User: The target is the phage gp6-like head-tail connector protein.

Target sequence: MLVSTDLAKGFLRVDEDAGEDAVIEELLMAAEQVVIGYLNRPVFESQAALDAAIQAGTAGDDPMVSNAAIRAAILKVCGEIYKNREDTAQSQSPVSLDFRRLVWAYRRFNGV

Starting minibinder: SKEAEEIDKKAEKIIAILIKRINKRRKKKGKKFDHDKDIKEIVEEVEREEFGEIMPKVFSRALFILLELFRDQ

Predicted complex (target, then binder):
Amino acid sequence: MLVSTDLAKGFLRVDEDAGEDAVIEELLMAAEQVVIGYLNRPVFESQAALDAAIQAGTAGDDPMVSNAAIRAAILKVCGEIYKNREDTAQSQSPVSLDFRRLVWAYRRFNGV
Amino acid sequence: SKEAEEIDKKAEKIIAILIKRINKRRKKKGKKFDHDKDIKEIVEEVEREEFGEIMPKVFSRALFILLELFRDQ
């Protein structure tokens, strides 16, 4: 995972003893998929992880290492999902695209 | 750009510290918290504490990232 549960709890202002770690971890995984899907390229948590993936032949096409902007985008999406998850089951909104302002420059476009 | 990637990479370490300070300030001030003014003030406080060891561009980028992260929070 690109963002720790502890950082997410700090951002969301969730009490460390609230027992929501499993929920927050699940939401972080969903948020990560949203942001990485937007970027359209492999994203690794560290240079060491990228290097290992290159040596194993599993790095994919045009990989990059995560950074503060990507992690902030994931946190922003996670916060939106978390807020919507507290609503009733009939109140589901699409995740806003505001996170794109943080990470647009890293996006890989198909067809070029 | 490659320069932007390097600046974001260098900002990562300070972002976690800044998030914690921003949340403390938000809790303390409640509705009196001013998004633009208070976040800028906190970034400047940490920049002074680092004794100029980190490039100003890193803090400018951190400020942008944090303003976007906490927008509508």

Expert: All structures and outcomes here are computed predictions, plausible but unverified by measurement.

User: Binder L69, in helix 3, rests against target F11, L75 and K76. Would L69->V help or hurt the interaction?

Expert: Hurt, badly, the prediction says. No reliable binding arrangement emerges. Valine is shorter and branches near the backbone, so it probably cannot fill leucine's hydrophobic niche.

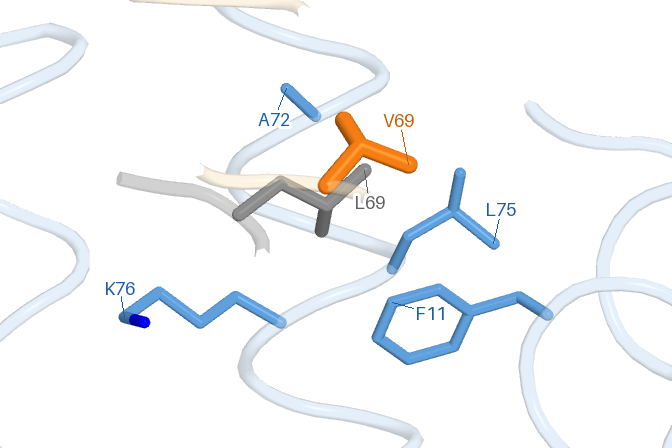
L69->V beside target F11, L75 and K76, with the old side chain gray, the new one orange and target residues blue. The close-ups each come from a single predicted structure, whose polar contacts are dashed; a bond that most other predictions lack is treated as absent in the text.

User: Binder N23, in helix 1, hydrogen-bonds to target G10's backbone and contacts target R13. Up, down, or flat: binding after N23->Q?

Expert: Predicted down. The binder's placement becomes uncertain. Glutamine carries the amide farther out, which may disturb that hydrogen bond in this version of the binder.

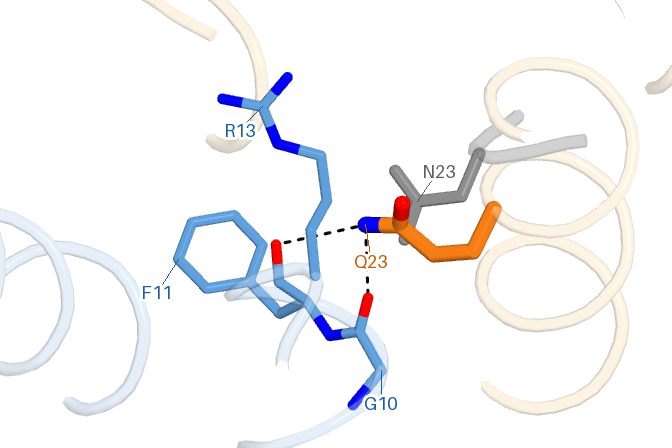
N23->Q with target G10, F11 and R13.

User: Binder E5, in helix 1, has no lasting contact, while binder loop residue R71 lies near the likewise positive target R101. Does E5->F with R71->S weaken binding, as my colleague thinks?

Expert: Yes, the prediction sides with your colleague. The complex is poorly defined. Removing a possible repulsion is not enough here, and neither swap can be blamed individually.

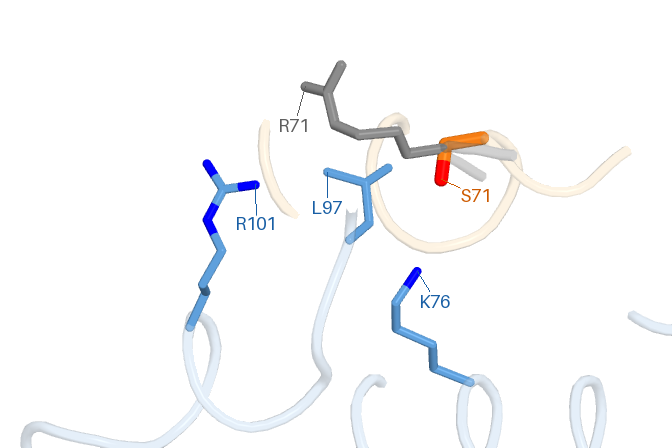
R71->S with target K76, L97 and R101.

User: Back to binder L69, against target F11, L75 and K76. Is L69->F harmful or helpful?

Expert: Very harmful, as modelled. The variant finds no convincing fit. Phenylalanine is hydrophobic too, but its ring may be too bulky. Together with valine, this suggests shape matters.

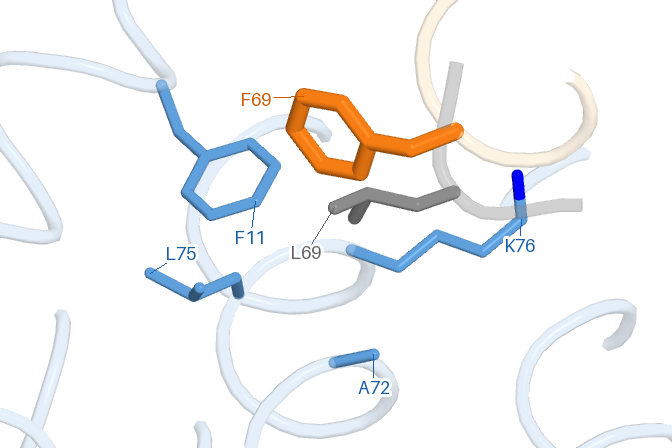
L69->F with target F11, A72, L75 and K76.

User: In binder helix 1, E5 has no regular partner and A16 grazes target L7. What's E5->I plus A16->M likely to do to binding?

Expert: Likely diminish it. The new contacts cannot be trusted. Methionine might crowd a space suited to alanine, though the paired swaps leave that unproven.

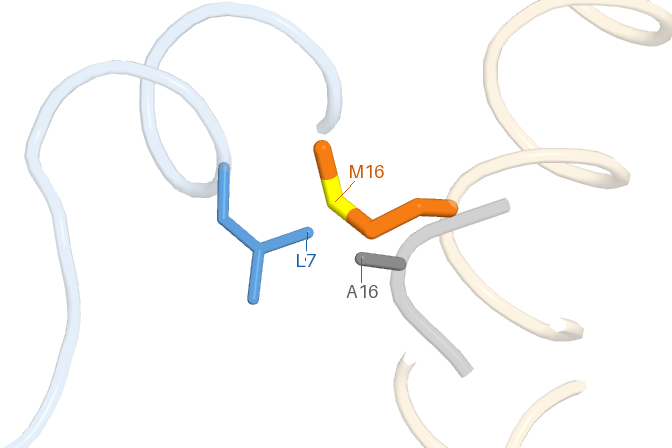
A16->M with target L7.

User: Binder E68, in helix 3, forms a salt bridge with target R101, contacts target L102 and makes a backbone hydrogen bond to target K76. Binder L69 meets target F11, L75 and K76. Briefly: E68->D with L69->Q, and binding?

Expert: Expected to impair it greatly. No dependable complex appears. Shorter aspartate may strain the salt bridge, while glutamine puts a polar group against hydrophobic surface.

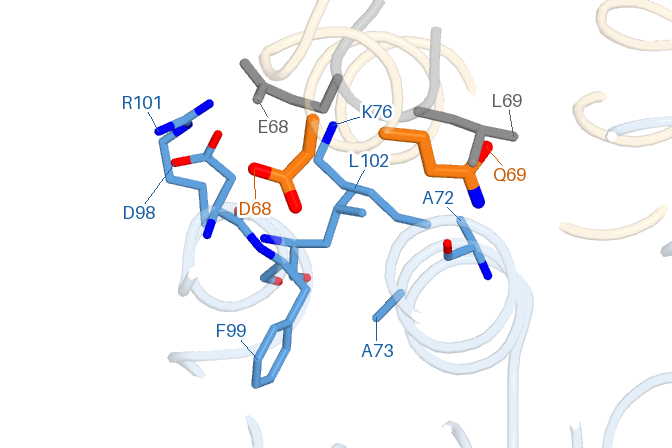
E68->D and L69->Q, overlaid on the earlier design's pose, with target K76, R101 and L102.

User: Binder R26, in helix 1, sits near another positive charge, target R13. Would R26->M help or hurt?

Expert: Hurt, by prediction. The docking becomes unclear. Removing a like charge ought to ease repulsion, so the contacts don't explain this loss.

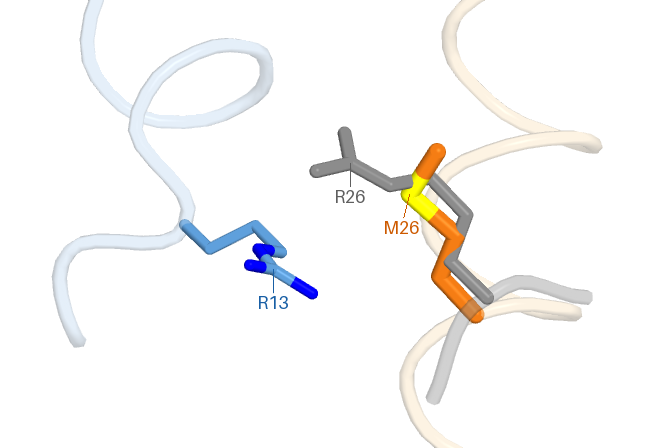
R26->M, overlaid on the earlier design's pose, with target R13.

User: Binder M55, in a loop, makes no consistent target contact. Up, down, or flat after M55->K?

Expert: Predicted binding is up, and this variant becomes the running best. Lysine makes no consistent contact either. Any benefit is presumably indirect, perhaps because a charged side chain suits this loop.

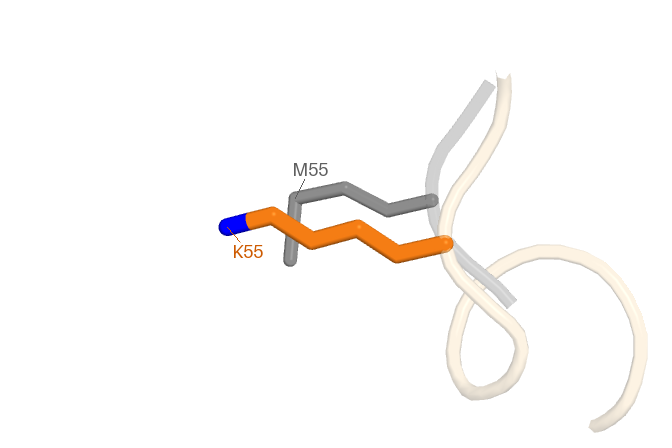
M55->K, with no target residue near enough to draw.

User: Binder A4, in helix 1, brushes target Y106. My colleague thinks A4->E binds more poorly than the running best. True?

Expert: Yes, far more poorly in the prediction. The binder has no settled position. A larger, charged side chain may fit badly there, but so light a contact hardly explains the size of the loss.

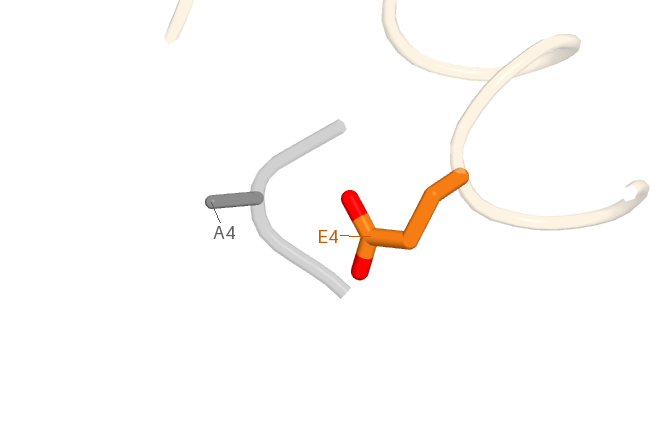
A4->E, overlaid on the earlier design's pose, with no target residue close enough to show.

User: Binder K9, in helix 1, has no stable partner, while binder I65, in helix 3, nestles against target A68, A69 and L102. Is K9->M with I65->L harmful or helpful?

Expert: Predicted to be very harmful. The interface cannot be placed reliably. Leucine's different branching may spoil a close fit, although K9->M could also contribute.

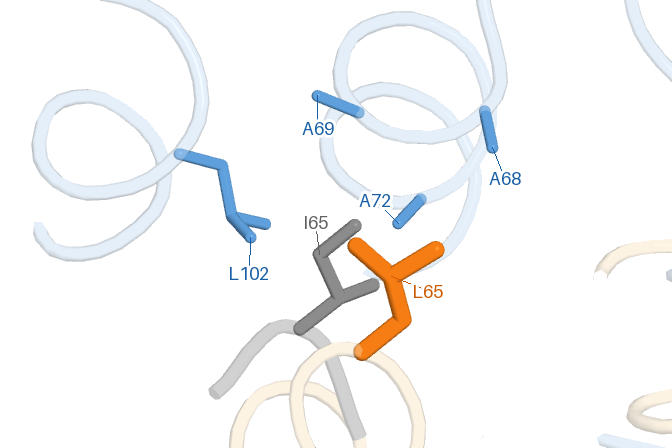
I65->L with target A68, A69, A72 and L102.

User: Binder N23 still engages target G10's backbone and target R13. Binder R61, in helix 3, skims target A69, L102 and Y106. What's N23->Q with R61->K likely to do?

Expert: Likely enhance binding, and both swaps join M55->K in the running best. Binder Q23 hydrogen-bonds to target F11's backbone and retains the contact with target R13, while binder K61 holds no lasting contact. The relocated bond may help, but N23->Q alone lost earlier, so any benefit seems to depend on binder K55, K61 or both.

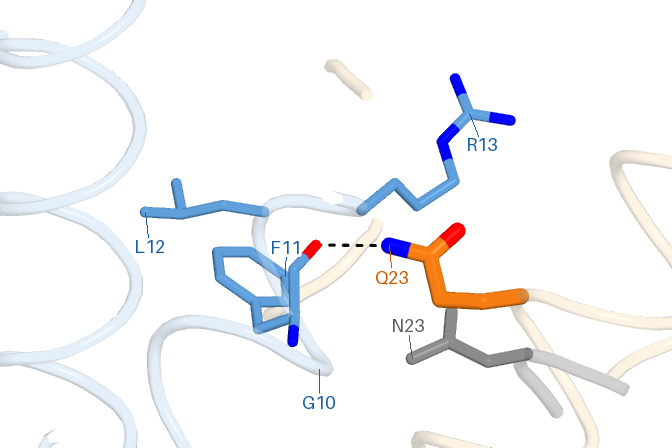
N23->Q with target G10, F11, L12 and R13.

User: Binder A16 lightly touches target L7, and binder L69 sits against target F11, L75 and K76. Briefly: A16->V with L69->F, and binding?

Expert: Severely impaired, as computed. No clear docking remains. L69->F was very damaging alone, making it the likelier cause, and valine's effect stays unknown.

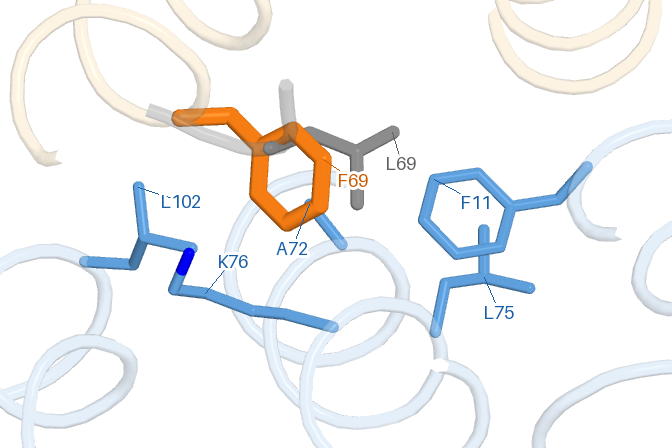
L69->F with target F11, L75, K76 and L102.

User: Binder E68 still engages target K76, R101 and L102, beside binder L69 on target F11, L75 and K76. Would E68->P with L69->E help or hurt?

Expert: They are predicted to hurt greatly. The bound arrangement is unresolved. Proline cannot form the salt bridge and may distort helix 3, while glutamate probably brings charge into a hydrophobic site.

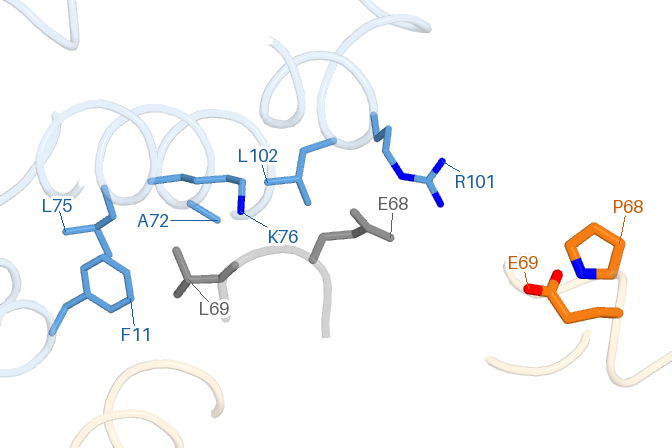
E68->P and L69->E, overlaid on the earlier design's pose, with target F11, L75, K76 and R101.

User: Neither binder L18, in helix 1, nor binder D34, in a loop, regularly touches the target. Up, down, or flat after L18->G with D34->E?

Expert: Modelled binding goes up, and both swaps enter the running best. Neither new residue gains a regular contact, so the interface offers no explanation. Glycine usually destabilizes helices, and neither swap can take sole credit.

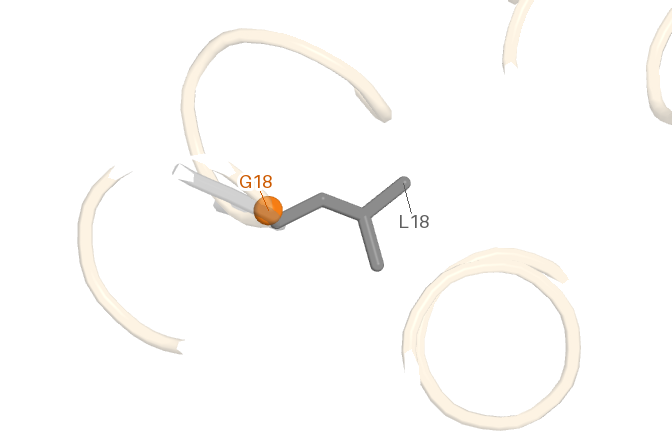
L18->G, with no target residue near enough to draw.

User: Binder E5 now grazes target Q47, while binder E44, in helix 2, has no persistent contact. Is my colleague right that E5->I with E44->K weakens binding?

Expert: No, predicted binding is comparable, and the running best stays. Neither new residue engages the target consistently, suggesting the light contact is dispensable. This also hints that A16->M caused the earlier loss alongside E5->I, though the binder has since changed.

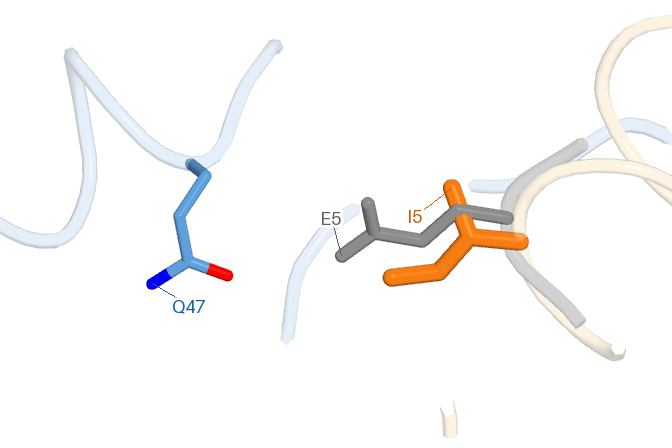
E5->I with target Q47.

User: Binder E12, in helix 1, lies against target A68 and forms a salt bridge with target R71. Is E12->K harmful or helpful?

Expert: Strongly harmful, the prediction says. Lysine still touches target R71, but now positive faces positive. Binder L69 also loses a backbone hydrogen bond to target K76. Turning attraction into repulsion probably unsettles the wider interface.

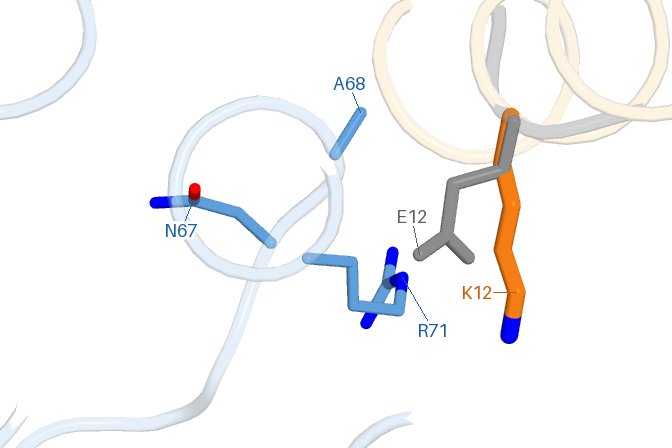
E12->K with target N67, A68 and R71.

User: Binder Q23 hydrogen-bonds to target F11's backbone and leans on target R13. Binder loop residue D72 sits near the likewise negative target D98. What's Q23->E with D72->S likely to do?

Expert: Likely diminish binding. Binder E23 only brushes target G10 and F11, and binder S72 just reaches target D98. Glutamate lacks the amide's hydrogen-bond donor, which may cost more than serine gains by easing repulsion, though the effects aren't separated.

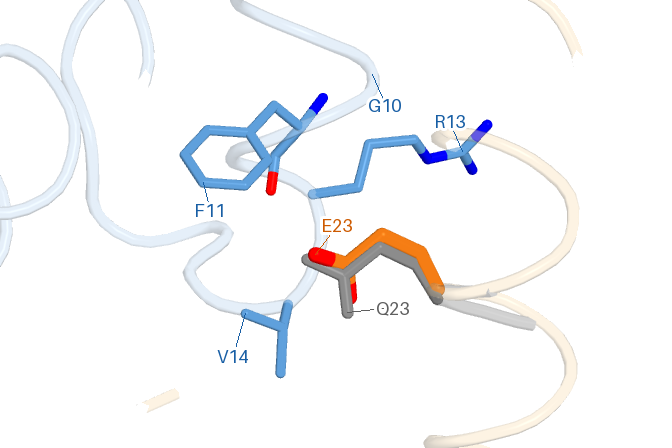
Q23->E with target G10, F11, R13 and V14.

User: Which design is best overall?

Expert: The one carrying L18->G, N23->Q, D34->E, M55->K and R61->K. It is predicted to bind far better than the start, with a confidently modelled interface.

Final sequence: SKEAEEIDKKAEKIIAIGIKRIQKRRKKKGKKFEHDKDIKEIVEEVEREEFGEIKPKVFSKALFILLELFRDQ

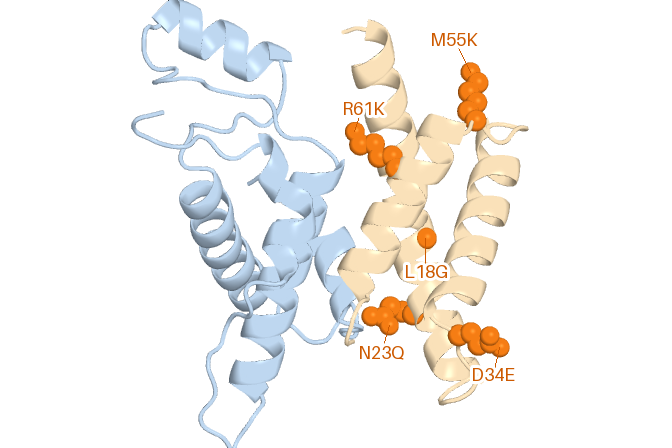
The final complex, target pale blue and binder pale orange, with side chains that differ from the start as orange spheres.

User: What does this target want from a binder?

Expert: The predictions favor closely fitting hydrophobic side chains: binder L69 against target F11, L75 and K76, and binder I65 against target A68, A69 and L102. Binder I19 and F70 also cover target F11, though neither was varied.

Around these, they favor glutamates at binder positions 12 and 68, pairing with target R71 and R101 respectively, and an amide at binder position 23 to reach the target backbone, with glutamine succeeding alongside binder K55 and K61. Binder D8 adds a hydrogen bond to target A68's backbone.

They argue against replacing binder L69, reversing binder E12's charge or putting glutamate at binder position 4, and less certainly against enlarging binder A16 or reshaping binder I65. No variant removing a like-charge neighbor comes out ahead, whereas some swaps away from the interface do improve predicted binding.